User: The target is a DUF86 domain-containing protein, and the site is a mostly helical surface where greasy side chains lie among charged ones. How can a nanobody cover the first kind while accommodating the second?

Target: MERNDRIYVLHAVDAAEKALEISGRIQRKDLDSDEIYGLALIRLLEIIGEAANLVSADFQEKYPAIPWKHMISMRNRLIHGYFDINYDIVWDTVKNDLPPLIKSLKQALK

Starting nanobody: QVQLVETGGGLVQAGGSLRLSCAASGNISSIFLTGWFRQAPGKQRELVAAIFEGGDPGYADSVKGRFTISRDNTKGSVYLQMNSLKPEDTAVYYCAALTISSSGNVNLYWGRGTQVTVSS

Folding the sequences together gives this model.
Amino acid sequence: MERNDRIYVLHAVDAAEKALEISGRIQRKDLDSDEIYGLALIRLLEIIGEAANLVSADFQEKYPAIPWKHMISMRNRLIHGYFDINYDIVWDTVKNDLPPLIKSLKQALK
Amino acid sequence: QVQLVETGGGLVQAGGSLRLSCAASGNISSIFLTGWFRQAPGKQRELVAAIFEGGDPGYADSVKGRFTISRDNTKGSVYLQMNSLKPEDTAVYYCAALTISSSGNVNLYWGRGTQVTVSS
Repeated sequence: MERNDRIYVLHAVDAAEKALEISGRIQRKDLDSDEIYGLALIRLLEIIGEAANLVSADFQEKYPAIPWKHMISMRNRLIHGYFDINYDIVWDTVKNDLPPLIKSLKQALK
Repeated sequence: QVQLVETGGGLVQAGGSLRLSCAASGNISSIFLTGWFRQAPGKQRELVAAIFEGGDPGYADSVKGRFTISRDNTKGSVYLQMNSLKPEDTAVYYCAALTISSSGNVNLYWGRGTQVTVSS
């Protein structure tokens, strides 16, 4: 495994795990009342996409089951502008998409 | 543990400018996100601007193009430059920081707020 690719995959895992930690401490309704949590979740999703975008094409081809394009575009699907946010989609992305993503990324690190 | 102190509020004529400062102390390396919020009398507190470690700043539509959030990387201070102020900008402005520790613990800290009053 290329040293740089491994570092970027570790960054994506770290960001995803942090997003799950935040979502586990709050309820969906807290995104409406305490916008700072929604901001944090969106930034963590951006970090996942930034990390995936830095992973080499060769590494991405080696692990085609990992949804690289979905990771890269994750922020764009959730918002168009920081304050035009669909918090239902943010919440669902974190709760439903990140756990299997973490599993797949960790398999690539073995 | 993070402590936040806002300064720079005051009274200004419409069309004028103010610069708010948020001084952070304590475990500032754990700060993931700093935001400026404001609360006008009888209204809900609203997000005005935010800045992330390593990320671009974001702004509410009502202030975009007039306000600029920035950070002094050496001191960890965060600033809000407010230009072309309107009476509608009158509020108490709060700095808030969300921290994420190396162990994943999440905490939210608020400053005491600073009053901004824009007269017509």

Model: All structures and effects here are predicted, and none is measured. Numbering runs sequentially along each chain, without an antibody scheme. Each mutant is compared with the template, the best design so far.

User: In the binder's CDR3, G104 grazes target E21. Is G104→Y predicted to be a stronger binder or a weaker one?

Model: A stronger one, and it becomes the template. The tyrosine lies against target E17, K18 and E21 and hydrogen-bonds to D14, probably gaining by covering surface that glycine cannot reach. The hydrogen bond to target R25 also passes from binder N105 to the V106 backbone.

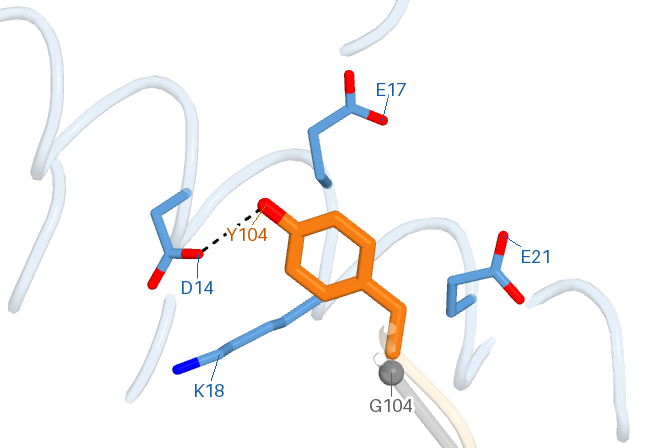
G104→Y beside target D14, E17, K18 and E21, with the old side chain gray, the new one orange and target residues blue. These views use one predicted model apiece and draw its polar contacts as dashes; some don't hold up in repeat predictions, and the text doesn't count them.

User: Binder F32, in CDR1, rests on target A40, R43, L44 and I47. I100 meets target K18, V106 meets E21, I22 and R25, and P57 has no steady partner. Does F32→Y/P57→K/I100→L/V106→E gain or lose predicted affinity?

Model: It loses a great deal. No reliable binding arrangement emerges, so contacts cannot identify the responsible substitution.

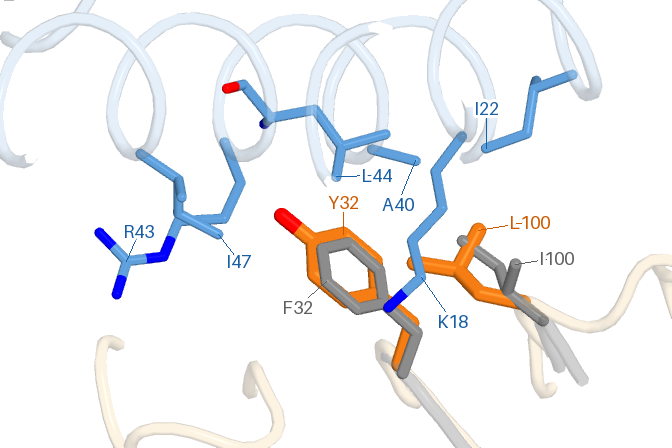
F32→Y and I100→L with target K18, I22, A40, R43, L44 and I47.

User: F32→D/F52→Y/Y59→S/L98→R also replaces F32. Binder F52 touches target L39, R43 and Y82, Y59 brushes F83, and L98 sits on I36 and Y37. Is modelled binding stronger or weaker?

Model: Far weaker, with no dependable placement. Putting charges at two hydrophobic contacts may be costly, though neither is isolated here.

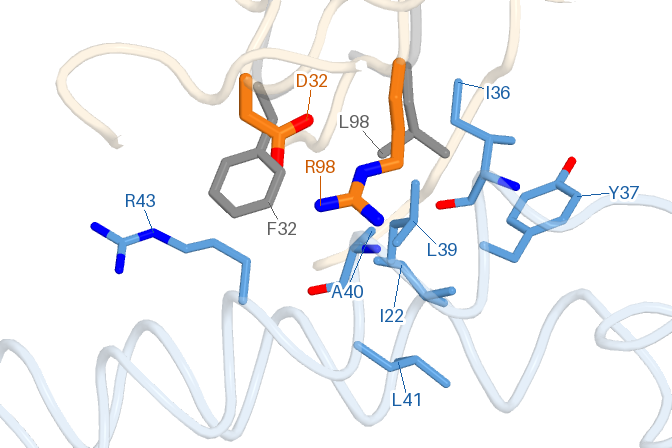
L98→R and F32→D, overlaid on the template's pose, with target residues including I36, Y37, A40 and R43.

User: Binder L33 touches target I36 and A40, while the backbone of G54, in CDR2, hydrogen-bonds to target R43. Should we expect a stronger or weaker binder from L33→V/G54→D?

Model: A stronger one is predicted, and both substitutions carry forward. V33 keeps the contact with target I36, while binder D54 and E53 form salt bridges with R43. Charge pairing plausibly helps, but its share cannot be separated from the valine's.

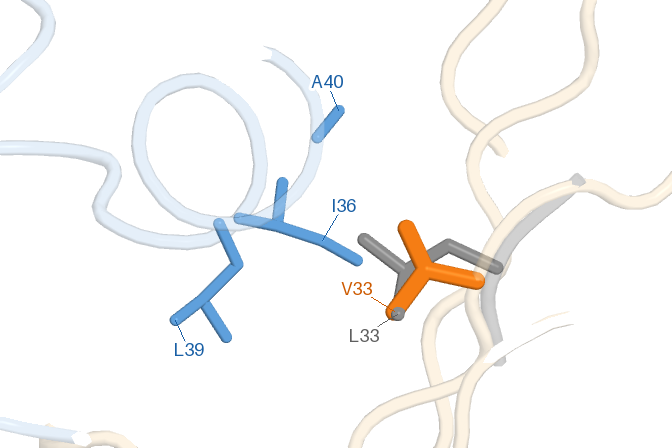
L33→V with target I36, L39 and A40.

User: Binder D56 and P57 lack steady partners, G58 skims target F83, and S101 skims target K18. Does D56→V/P57→I/G58→K/S101→T gain or lose computed affinity?

Model: It gains, making this the template. V56 lies against target R43 and K58 pairs with E46, while I57 and T101 make no lasting contact. Binder I100 picks up target I22, and binder E53 loses its salt bridge. The new CDR2 contacts may help, but no single substitution can take the credit.

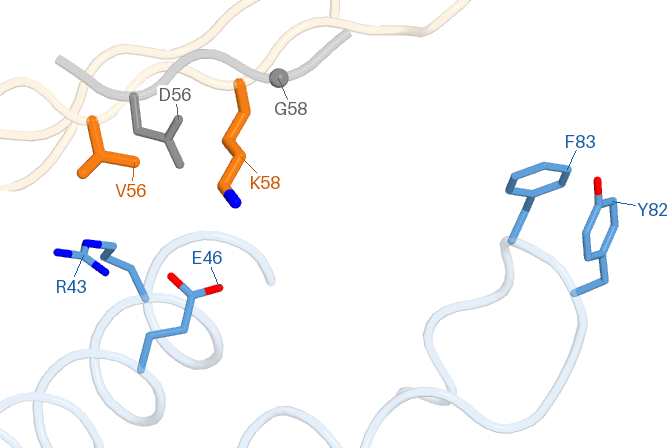
G58→K and D56→V with target R43, E46, Y82 and F83.

User: Binder S30 has no regular contact, and F32 still covers target A40, R43, L44 and I47. Is predicted binding stronger or weaker with S30→I/F32→L?

Model: Weaker. I30 finds no partner, and L32 sits against target K18 and I22 instead. Leaving the phenylalanine's patch is the likely cost.

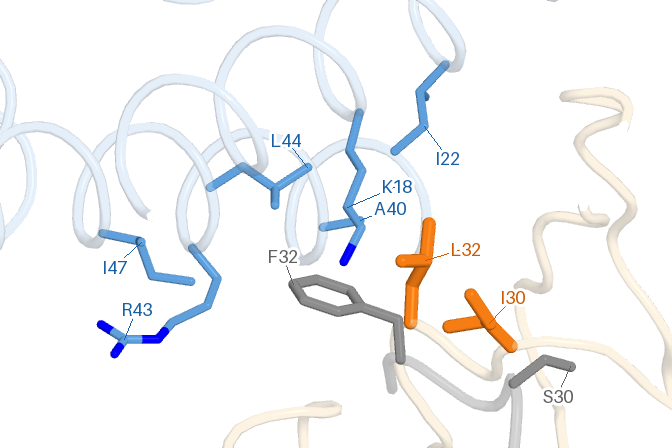
F32→L and S30→I with target K18, I22, A40, R43, L44 and I47.

User: Binder K58 forms a salt bridge with target E46. Is K58→N modelled as a stronger binder or a weaker one?

Model: Neither; it is about equivalent, and the template keeps lysine. N58 only brushes target L39. The bridge seems to add little, perhaps because pairing the charges barely repays their lost hydration.

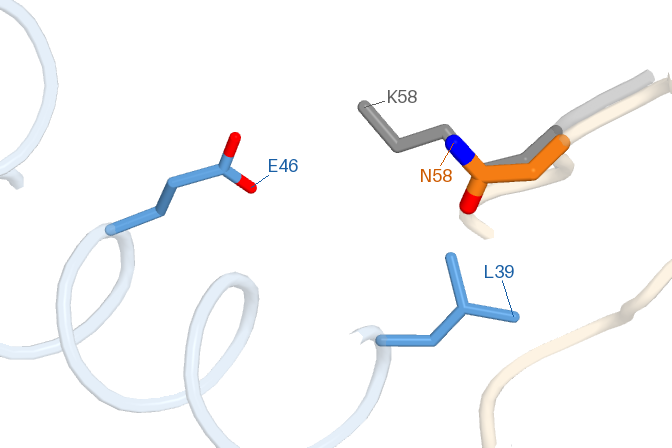
K58→N with target L39 and E46.

User: Binder V106 contacts target E21, I22 and R25, with a backbone hydrogen bond to R25. Does V106→E gain or lose affinity?

Model: Neither gain nor loss is predicted, so valine stays. E106 has no stable contact, and binder Y104 lets go of target D14, E17 and K18. New interactions may compensate: the binder's T101 and S102 backbones hydrogen-bond to target R25 and E21, and binder E53 pairs with target K18.

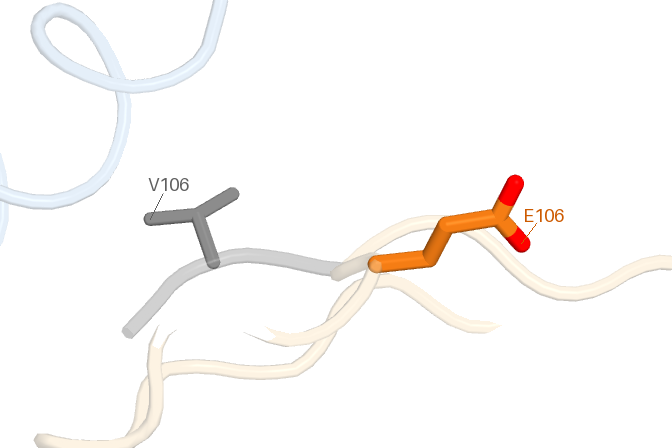
V106→E, with the template overlaid on the new pose and no target residue near enough to draw.

User: Binder A96, at the base of CDR3, just reaches target I36. Stronger or weaker predicted binding for A96→R?

Model: About equal, so alanine remains. R96 forms a salt bridge with target D34, but the cost of desolvating and ordering a long charged side chain may cancel the benefit.

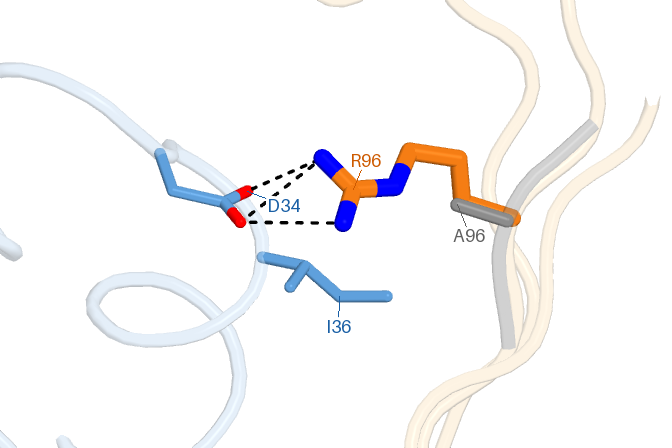
A96→R with target D34 and I36.

User: F32→L/L98→I changes the ring on target A40, R43, L44 and I47 and the leucine on target I36 and Y37. Is the expected result a stronger binder or a weaker one?

Model: A weaker one. I98 keeps both partners, whereas L32 retains only target L44. That points toward position 32, although isoleucine's different branching could also matter.

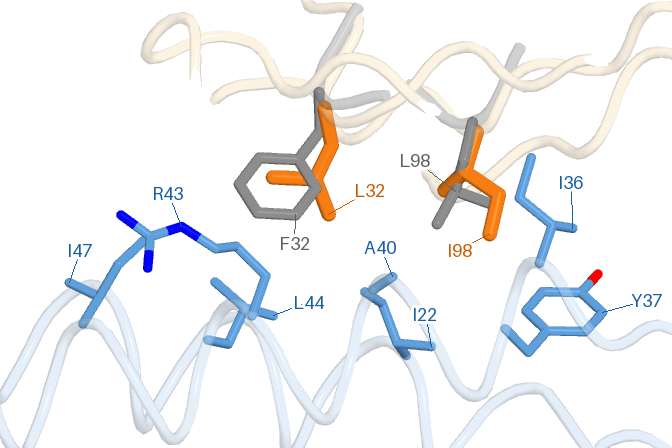
F32→L and L98→I with target residues including I36, Y37, A40 and L44.

User: Binder F52, in CDR2, leans on target L39 and R43. Does predicted affinity rise or fall with F52→Y?

Model: It holds about level, and phenylalanine stays. Y52 preserves both contacts and hydrogen-bonds to the backbone of target L39. That bond may simply replace one with water.

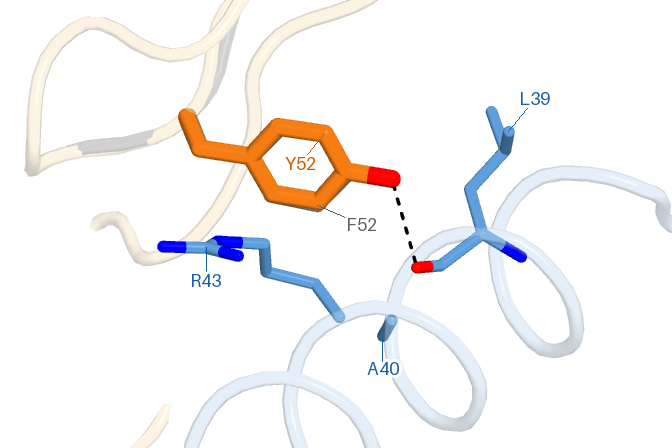
F52→Y with target L39, A40 and R43.

User: Binder N107 grazes target R25, and F32 occupies its usual patch. Is computed binding stronger or weaker for F32→L/N107→S?

Model: Weaker. S107 has no steady partner, and L32 reaches target A40 and L44 but misses R43 and I47. Every mutant carrying L32 falls behind, suggesting that leucine cannot match the ring's coverage, though it never appears alone.

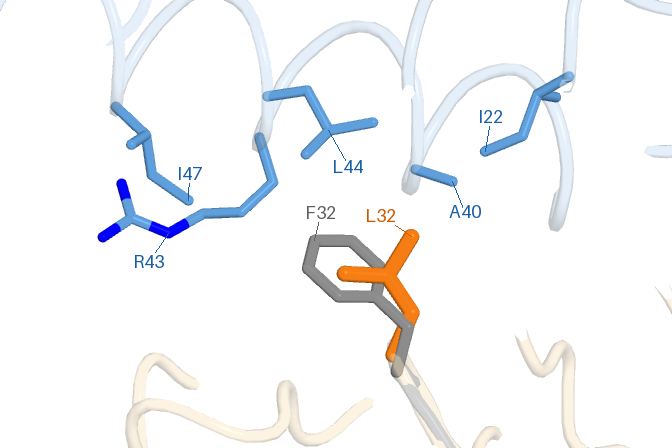
F32→L with target I22, A40, R43, L44 and I47.

User: Binder F52 touches target L39 and R43, V56 touches R43, and L98 and L108 share target I36 and Y37. Is F52→I/V56→T/L98→Y/L108→F predicted to make a stronger or weaker binder?

Model: A far weaker one, without a trustworthy pose. Larger rings might crowd target I36 and Y37, but there are no contacts to confirm that.

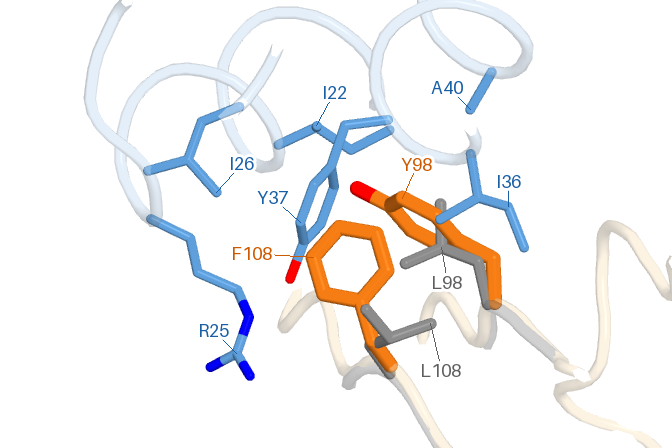
L98→Y and L108→F, overlaid on the template's pose, with target residues including I22, I36 and Y37.

User: F52→Y/L98→D/Y104→Q/L108→V revisits that phenylalanine and both leucines, and replaces the tyrosine on target D14, E17, K18 and E21. Does it gain or lose modelled affinity?

Model: It loses heavily. Y52 and V108 keep their positions' partners, but D98 only skims target I22, I36, Y37 and A40, and Q104 makes no lasting contact. Since F52→Y alone is neutral, the likely causes are a carboxylate in greasy surroundings and the missing ring at 104.

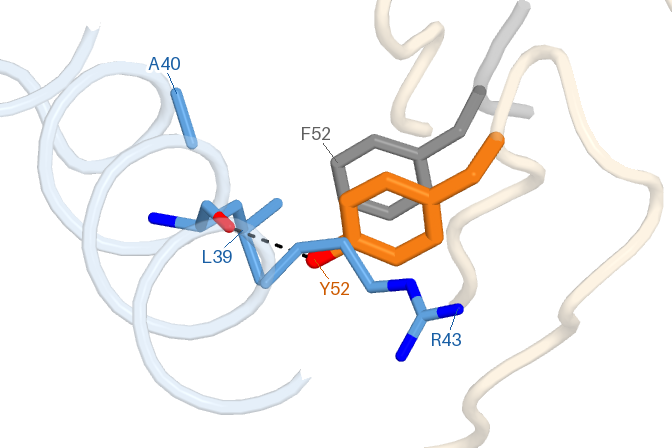
F52→Y with target L39, A40 and R43.

User: L98→Y alone replaces a leucine lying on target I36 and Y37. Stronger or weaker in the prediction?

Model: Far weaker, and the binder cannot be placed with confidence. This substitution suffices for a large loss, probably because the space fits leucine but not a long, rigid ring with a polar tip.

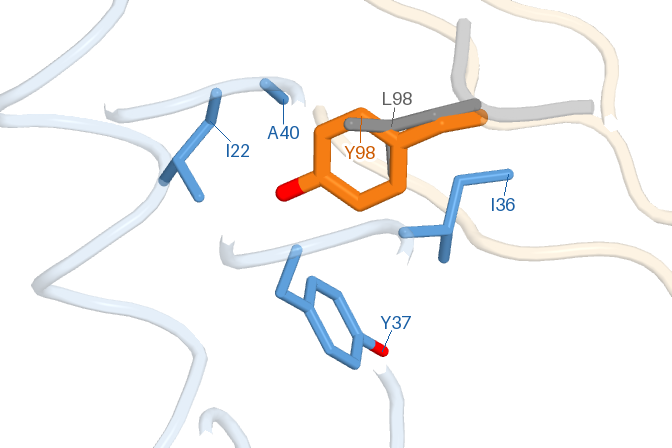
L98→Y with target I22, I36, Y37 and A40.

User: F32→A/K58→S removes the ring on target A40, R43, L44 and I47 and the bridge to target E46. Is that a stronger or weaker predicted binder?

Model: A much weaker one. Neither new residue holds a contact. Because K58→N gives up the same bridge harmlessly, losing the ring is the likelier cause.

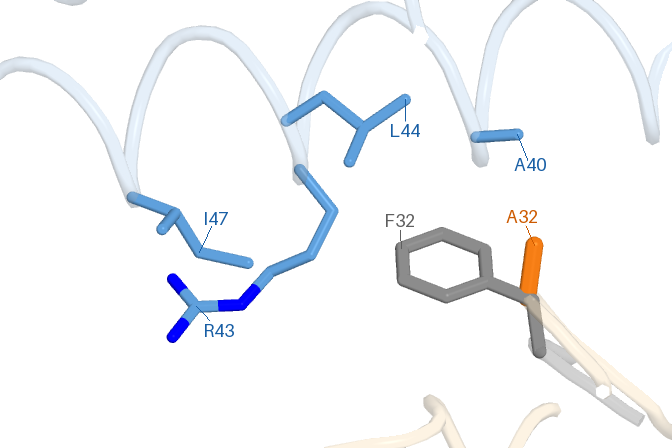
F32→A with target A40, R43, L44 and I47.

User: Which design comes out best overall?

Model: The template carrying L33→V/G54→D/D56→V/P57→I/G58→K/S101→T/G104→Y. It is predicted to bind far better than the start, with a confidently modelled interface.

Its sequence: QVQLVETGGGLVQAGGSLRLSCAASGNISSIFVTGWFRQAPGKQRELVAAIFEDGVIKYADSVKGRFTISRDNTKGSVYLQMNSLKPEDTAVYYCAALTITSSYNVNLYWGRGTQVTVSS

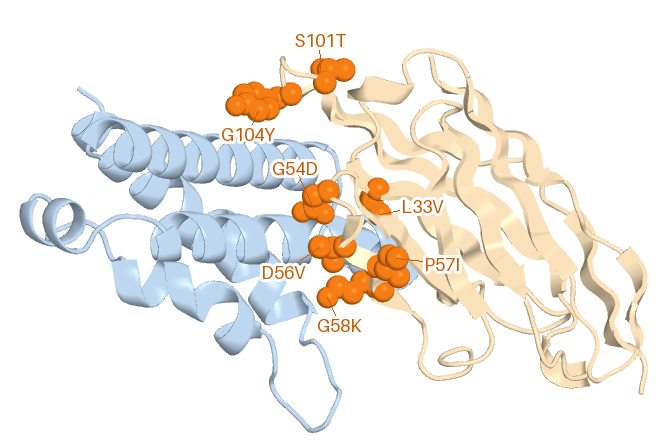
The whole final complex, with the target pale blue, the binder pale orange and side chains that differ from the start as orange spheres.

User: What does this target want from a binder?

Model: The predictions favor a closely fitted hydrophobic center: phenylalanine at binder position 32 against target A40, R43, L44 and I47, and leucine at 98 against target I36 and Y37. Binder V33, F37 and L108 also gather around I36, and either phenylalanine or tyrosine serves at 52.

Around that center, they favor tyrosine at 104 reaching target D14, and a CDR2 with aspartate at 54 and valine at 56 beside target R43, though those two arrive only alongside other substitutions. Binder positions 58, 96 and 106 tolerate the single substitutions tried, and an extra salt bridge or hydrogen bond does not by itself ensure better predicted affinity. The predictions argue against shrinking the ring at 32 and against putting a bulky ring or, probably, a charge at 98.